# A nanobody against L-rhamnose 1-epimerase

A loop tryptophan distinguished this site on L-rhamnose 1-epimerase: every CDR of the starting nanobody touched it. Around it lay a proline- and glycine-rich stretch and helices bearing both nonpolar and charged side chains.

Target sequence: MRRVAQVIGLRPGKAAEYRELHRAVPGPVLDRLRRSHIANYSIHLLGDRLFSYFEYHGEDLAADLALMADDPATQEWWRLTAPCQRPVDEAGPGAWWASGEQVFLME

Starting nanobody: EVQLVESGGGLVQPGGSLRLSCAASGFNFEFYLMSWVRQAPGKGLEWVATIDLFGDRKDYVDSVQGRFTISRDNAKKSLYLQMNSLRAEDTAVYYCARLLKYDNEDPLDFDKRGQGTLVTVSS

A model of the two together, with the target as the first chain:
Amino acid sequence: MRRVAQVIGLRPGKAAEYRELHRAVPGPVLDRLRRSHIANYSIHLLGDRLFSYFEYHGEDLAADLALMADDPATQEWWRLTAPCQRPVDEAGPGAWWASGEQVFLME
Amino acid sequence: EVQLVESGGGLVQPGGSLRLSCAASGFNFEFYLMSWVRQAPGKGLEWVATIDLFGDRKDYVDSVQGRFTISRDNAKKSLYLQMNSLRAEDTAVYYCARLLKYDNEDPLDFDKRGQGTLVTVSS
């Protein structure tokens, strides 16, 4: 199992829209996340940043992320959420969400 | 079928310019960060440039900063690289590569690339 923590920025004026979108995430989007072995997925908003956390229980995260990217329901969802987001300056080249290094764990 | 087809390479003199294109098909181009990577003769892959989903953030390797411009047109499913002030060390096969939205921060860890287009900078 892998613990994944990430951060992305919000575009100016998009926080209220982002909150509203997540009041009722479509069932098929949640189903795709489950089929990609993602659990305990949360997104926290503070200021102009979003902090996500999830636990991955699969065998090949890259393959499961590729299945999400090919999923029509997820693509329709991303057409709504991606325009609200922007990468943080700390994100390396090739990152939409910037990944954090785990520096402490208490189970 | 996912396809990435590069074009626009050729022979050019030092100081010259070229514009590379990449035509994408078989996937929703708008949901992938895109990169140009290159391979000089006898060398490994080198990352050149990356562009985010909407073209707002662009990143370049130091050696091409200020000379190359990456751009995209999501409606045409196309990626571009404008290369100005070309130098002999820019000689390479240039590849268009797609990156997953949730992928790691390594721009050389792409999931698909094209067959490449050769750029030769020589007097």
């Amino acid at each position: 199992m892998r613990r994944v923590a990430q951060v992305i920025g919000l575009r100016p004026g998009k926080a209220a829209e982002y909150r509203e979108l997540h009041r009722a995430v479509p069932g098929p989007v949640l189903d795709r996340l489950r089929r990609s072995h993602i659990a305990n997925y949360s997104i926290h908003l503070l200021g102009d940043r979003l902090f996500s956390y999830f636990e991955y229980h699969g065998e090949d995260l890259a393959a499961d992320l590729a299945l999400m990217a090919d999923d029509p329901a997820t693509q329709e969802w991303w057409r709504l959420t991606a325009p609200c987001q922007r990468p943080v300056d700390e994100a390396g080249p090739g990152a939409w969400w910037a990944s954090g290094e785990q520096v402490f764990l208490m189970e | 079928e996912v396809q990435l087809v590069e074009s626009g390479g050729g022979l050019v003199q030092p100081g010259g310019s070229l514009r590379l294109s990449c035509a994408a098909s078989g996937f929703n181009f708008e949901f992938y960060l895109m990169s140009w990577v290159r391979q000089a003769p006898g060398k490994g892959l080198e990352w050149v440039a990356t562009i985010d989903l909407f073209g707002d953030r662009k990143d370049y390797v130091d050696s091409v900063q200020g000379r190359f411009t990456i751009s995209r047109d999501n409606a045409k499913k196309s990626l571009y690289l404008q290369m100005n002030s070309l130098r002999a060390e820019d000689t390479a096969v240039y590849y268009c590569a797609r990156l997953l939205k949730y992928d790691n921060e390594d721009p050389l860890d792409f999931d698909k690339r094209g067959q490449g287009t050769l750029v030769t900078v020589s007097s």

All structures and effects on binding were computed, not measured. Numbering runs sequentially along each chain rather than by an antibody scheme. Each round mutated the current lead, initially the starting nanobody.

## Round 1: F54D, Y102W, P107Y

The mutations F54D, Y102W and P107Y were computed to be strongly unfavorable. No reliable pose emerged, but a charged aspartate plausibly made a poor substitute for binder Phe54 against the target's nonpolar Ala82, Pro83 and Trp96.

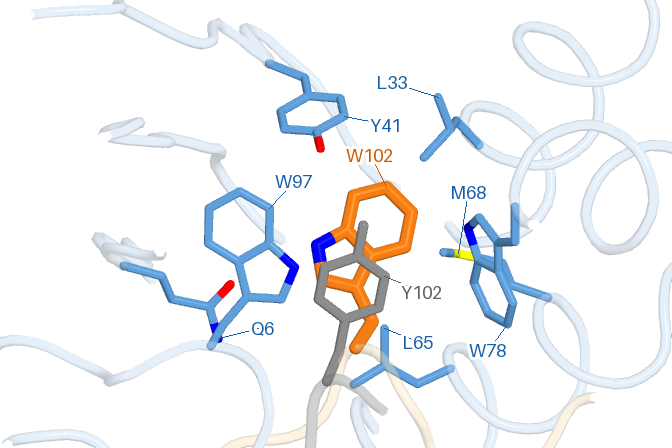
Y102W near target Leu65, Trp78 and Trp97, with the old side chain gray, the new one orange and target residues blue. Throughout, dashed lines are the polar contacts of just the one model drawn; a bond that most other predictions lack is treated as absent in the text.

## Round 2: E30L, L53I, F54S

With E30L, L53I and F54S, the nanobody ranked far lower and could not be placed with confidence. Removing the charge that paired with target Arg79 and the ring that lay against target Trp96 may both have contributed.

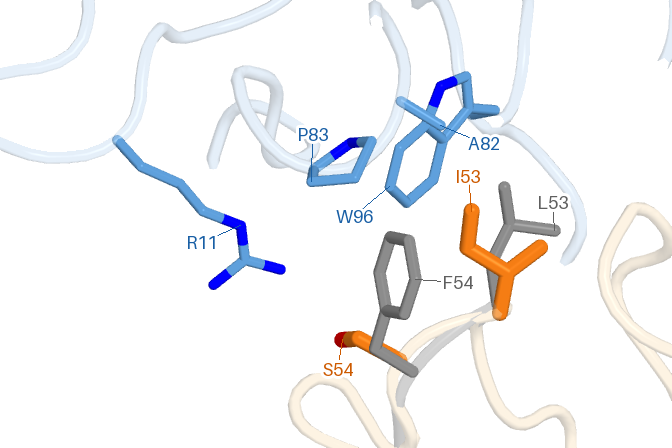
F54S and L53I, overlaid on the earlier pose, near target Ala82, Pro83 and Trp96.

## Round 3: Y32D, T50S, P107L

Y32D, T50S and P107L were predicted to weaken binding greatly. Binder Tyr32 had rested on target Ala69, and Thr50 and Pro107 on target Pro93. The new pose was too uncertain to reveal a cause.

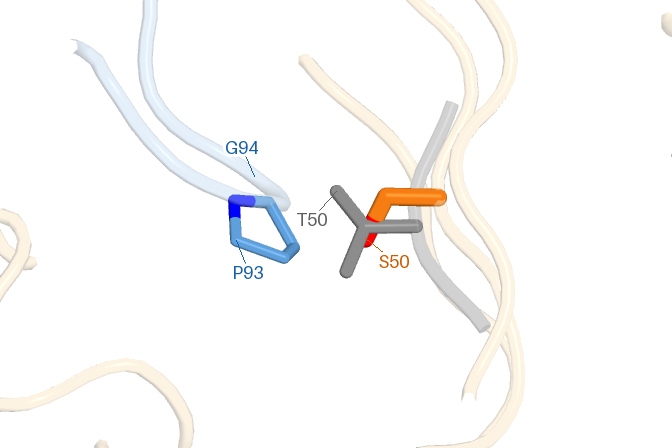
T50S beside target Pro93 and Gly94.

## Round 4: F31W, R57N, K101E

The combination F31W, R57N and K101E ranked far lower, with no dependable pose. It enlarged a ring lying against target Trp78, shortened a side chain hydrogen-bonded to the target backbone at Val88 and Ala91, and reversed a charge beside target Trp96. Any of these could have mattered.

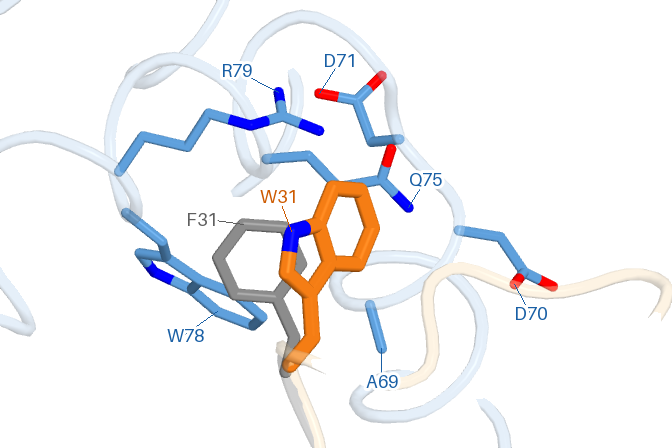
F31W, overlaid on the earlier pose, near target Gln75, Trp78 and Arg79.

## Round 5: K101I, Y102F

K101I and Y102F were computed to be favorable, and the variant became the current lead. Binder Ile101 kept the lysine's contacts with target Trp78 and Trp96, perhaps without the cost of burying a charge. Phe102 left target Trp78, stayed against Leu65 and Trp97, and hydrogen-bonded through its backbone to Gln6. Binder Tyr32 also gained a hydrogen bond to target Asp70.

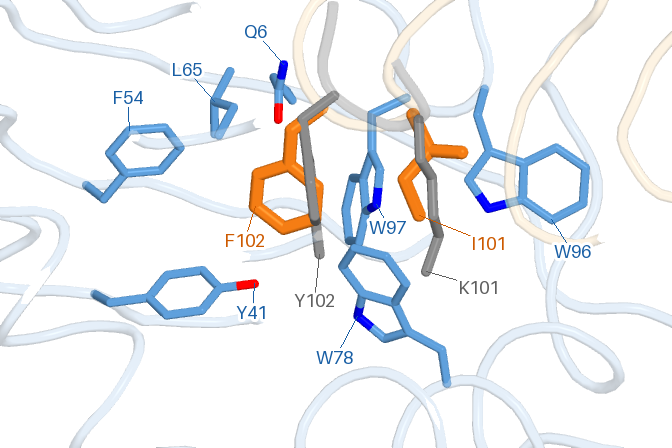
Y102F and K101I among target Gln6, Leu65, Trp78, Trp96 and Trp97.

## Round 6: F31Q, D52W, N104W

F31Q, D52W and N104W ranked far lower than the current lead, leaving the pose unresolved. Possible costs included losing binder Phe31's ring at target Trp78 and Asn104's hydrogen bonds to target Ser99 and the Trp97 backbone.

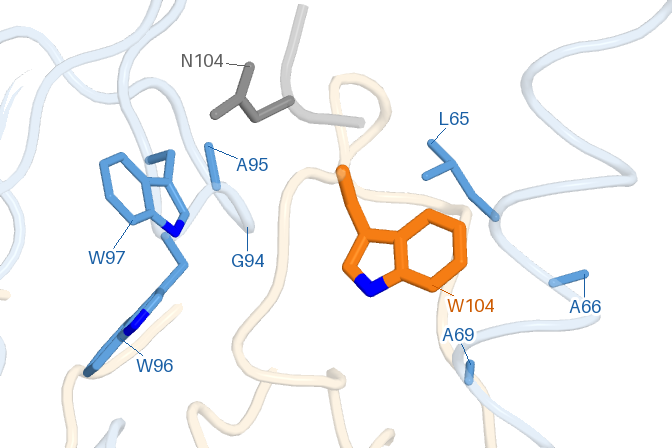
N104W near target Ala95, Trp96 and Trp97.

## Round 7: L100N, D103Y, N104S

Together, L100N, D103Y and N104S were predicted to strengthen binding and were carried forward. Binder Asp103 had only grazed the target, whereas Tyr103 lay against target Arg2, Val4, Leu61 and Leu65 and hydrogen-bonded to Arg2. A ring probably suited this largely aliphatic patch better than a carboxylate.

Asn100 and Ser104 hydrogen-bonded to the target backbone at Leu65 and Gly94, respectively. Binder Phe102 exchanged target Gln6 and Trp97 for target Leu33 and Ile38, while the Tyr32 hydrogen bond disappeared. No single mutation could be credited.

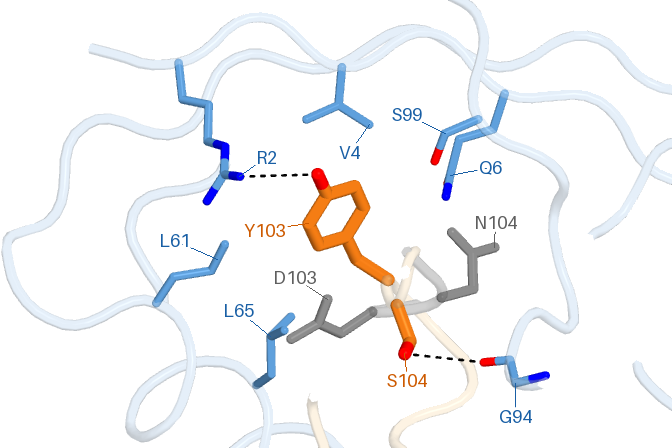
D103Y and N104S with target Arg2, Val4, Leu61, Leu65 and Gly94.

## Round 8: F31R, F54G, D59G

F31R, F54G and D59G were computed to be highly unfavorable. Binder Arg31 retained only target Arg79, Gly54 made no lasting contact, and the salt bridge to target Arg11 vanished. A new bridge from binder Arg98 to target Asp70 apparently could not offset these losses.

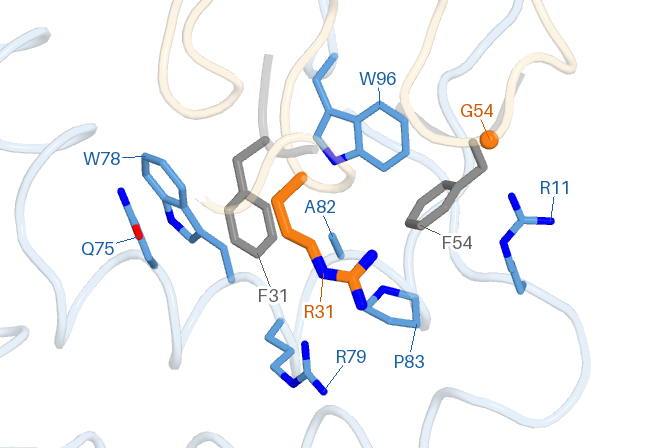
F31R and F54G near target Trp78, Arg79, Pro83 and Trp96.

## Round 9: N100P, F102M, Y103F

The N100P, F102M and Y103F variant ranked lower. Pro100 lost the hydrogen bond to target Leu65, and Phe103 the one to target Arg2. Met102 reached target Gln6 and Trp78 but gave up Leu33, Ile38 and Tyr41, suggesting that it filled that pocket less well.

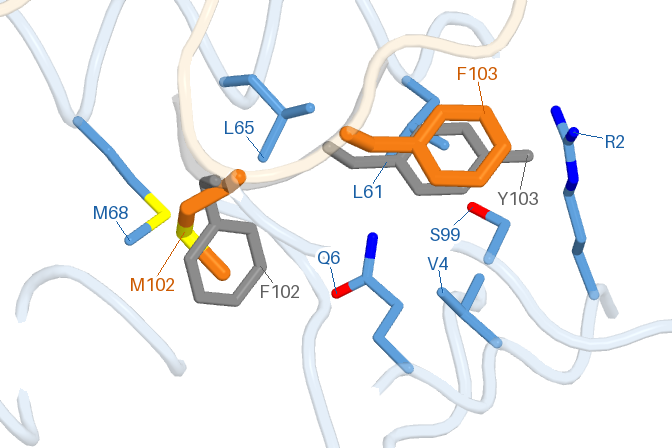
F102M and Y103F with target Arg2, Gln6, Leu65 and Met68.

## Round 10: T50L, L53F

T50L and L53F were predicted to weaken binding sharply. The pose shifted, perhaps to accommodate the added bulk: Leu50 met target Trp96, while Phe53 moved to target Trp78 and Arg79. Binder Asn28 and Glu30 lost their polar links to target Gln75 and Arg79, and binder Arg57 approached the target's like-charged Arg11.

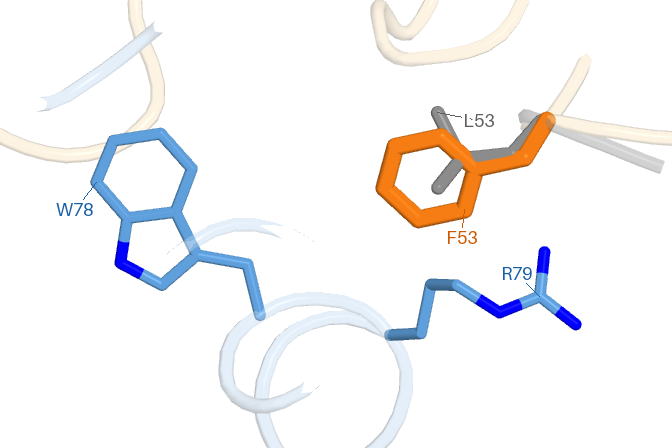
L53F near target Trp78 and Arg79, with the old binder overlaid on the new pose.

## Round 11: Y103K, S104I, P107Y

Introducing Y103K, S104I and P107Y was computed to be unfavorable. Lys103 left the aliphatic patch for target Gly94, and Tyr107 lost the proline's contacts with target Pro93 and Gly94. Ile104 traded a hydrogen bond for contact with target Val4 and Leu65, seemingly too little compensation.

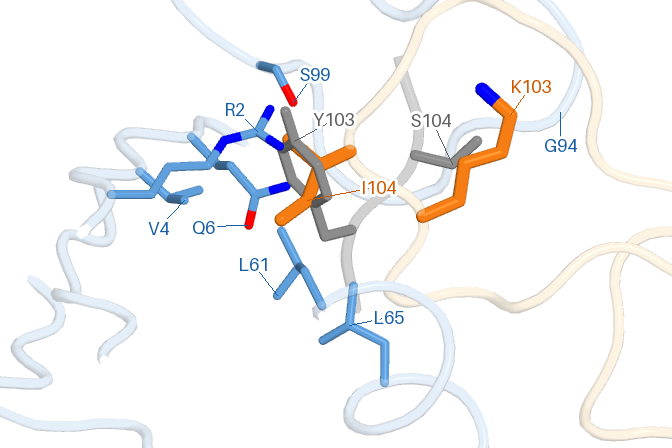
Y103K and S104I near target Arg2, Val4, Leu65 and Gly94.

## Round 12: D56S, I101V, Y103N

With D56S, I101V and Y103N, the design ranked far lower. Val101 still touched target Trp78 and Trp96, so the likelier causes lay elsewhere. Ser56 could not form the salt bridge to target Arg11, Asn103 disengaged, and Phe102 slipped away from target Leu33, Ile38 and Tyr41.

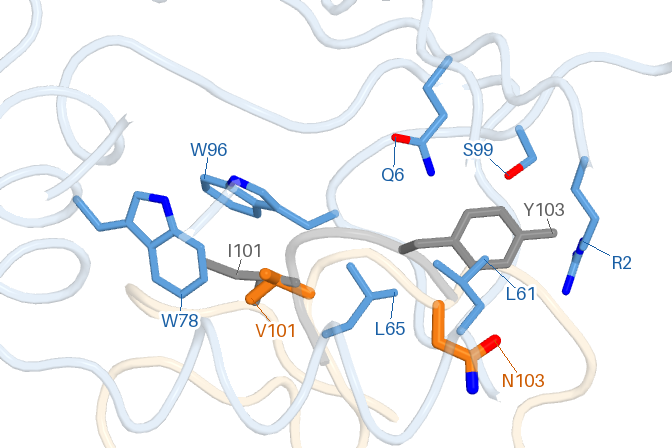
Y103N and I101V with target Arg2, Leu65, Trp78 and Trp96.

## Round 13: N28Q, D56S, S104D

N28Q, D56S and S104D were predicted to weaken binding substantially. Gln28 lost the hydrogen bond to target Gln75, Ser56 the bridge to Arg11, and Asp104 the bond to the Gly94 backbone. These polar losses probably outweighed a new bridge between binder Glu105 and target Arg2.

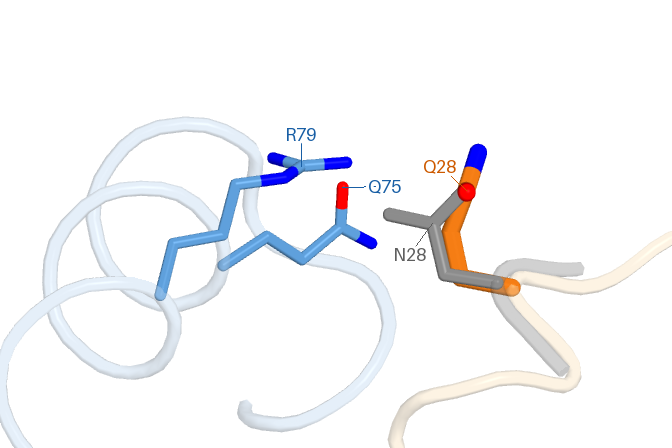
N28Q beside target Gln75 and Arg79.

## Round 14: L33I, D56E, D106S

The L33I, D56E and D106S variant ranked higher and became the current lead. Binder Ile33 still covered target Gly94 through Trp96, Glu56 preserved the bridge to target Arg11, and Ser106 merely brushed target Pro93. Binder Glu105 paired with target Arg2 and Thr50 met target Gly94, although Ser104 lost its hydrogen bond. These small exchanges did not clearly explain the gain.

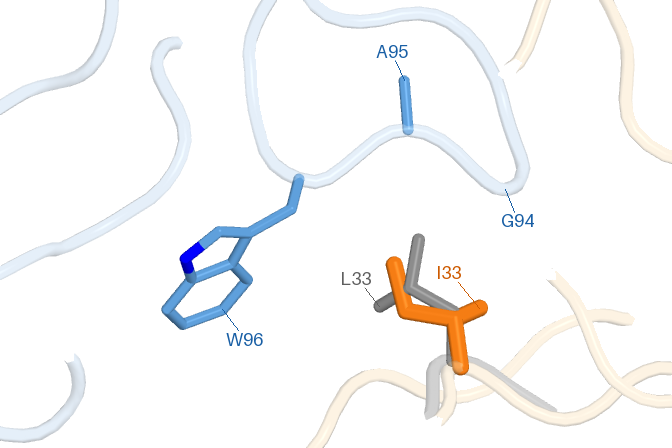
L33I against target Gly94, Ala95 and Trp96.

## Round 15: D52Y, F54V, F102Y

D52Y, F54V and F102Y were computed to be very unfavorable. Tyr52 gained hydrogen bonds to the target backbone at Gly92, Gly94 and Ala95, but Val54 made no stable contact. Tyr102 bonded to target Trp78 and abandoned most of its pocket, possibly because a hydroxyl was difficult to bury there.

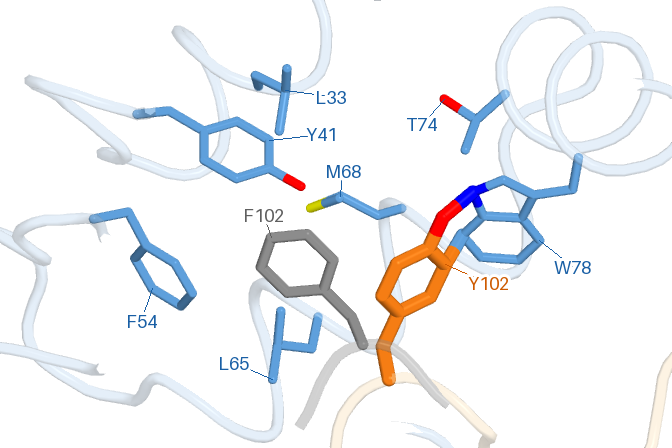
F102Y near target Leu33, Tyr41, Phe54, Leu65 and Trp78.

## Round 16: I33L, L99N, I101P

I33L, L99N and I101P ranked lower. Each position kept its target partners, so the contacts offered little explanation. Proline's backbone constraint or asparagine's polarity beside target Gly94 may have played a part.

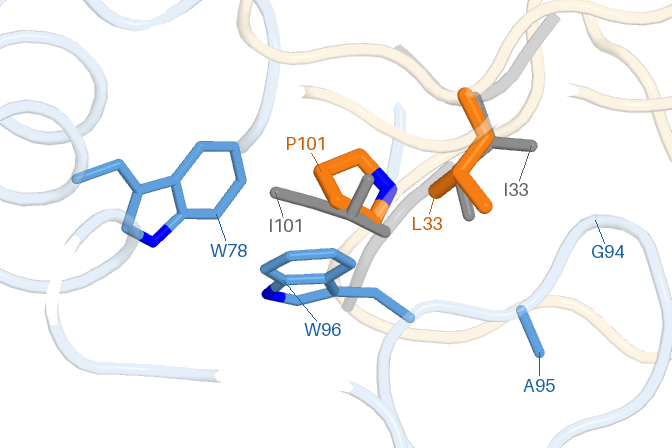
I33L and I101P with target Trp78, Gly94, Ala95 and Trp96.

## The resulting design

The best design was the lead from round 14, which ranked far higher than the start and had a confidently predicted interface. It carried L33I, D56E, L100N, K101I, Y102F, D103Y, N104S and D106S.

Final sequence: EVQLVESGGGLVQPGGSLRLSCAASGFNFEFYIMSWVRQAPGKGLEWVATIDLFGERKDYVDSVQGRFTISRDNAKKSLYLQMNSLRAEDTAVYYCARLNIFYSESPLDFDKRGQGTLVTVSS

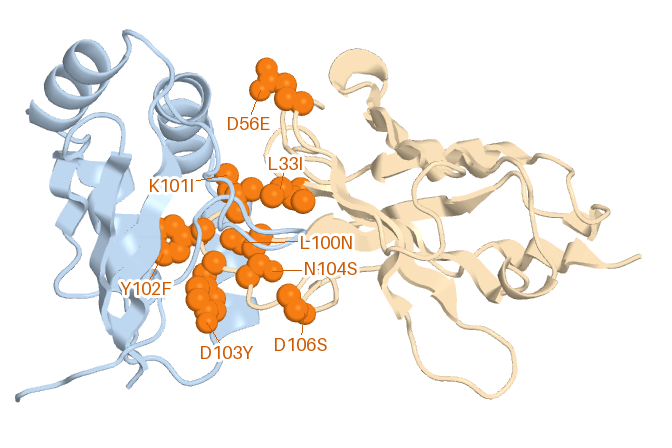
The whole final complex, with the target pale blue, the binder pale orange and side chains that differ from the start as orange spheres.

## What the target asked of a binder

The predictions favored a nonpolar core around target Trp78 and Trp96, supplied by binder Phe31, Ile33, Leu53, Phe54 and Ile101. In CDR3, they preferred phenylalanine at 102 for the pocket lined by target Leu33, Ile38, Tyr41, Phe54, Leu65 and Met68, and tyrosine at 103 for the neighboring aliphatic patch.

Around that core, the favored design paired acidic side chains at 30, 56 and 105 with target Arg79, Arg11 and Arg2. Binder Asn28, Thr50, Arg57 and Asn100 supplied hydrogen bonds, and Pro107 rested against target Pro93.

The predictions argued against removing the rings at binder positions 31 and 54, neutralizing 56, adding bulk at 50, 52 or 53, and replacing Pro107. Because mutations always came in groups, these preferences remained inferences, best supported at binder Phe54, where every replacement belonged to a design that ranked far lower.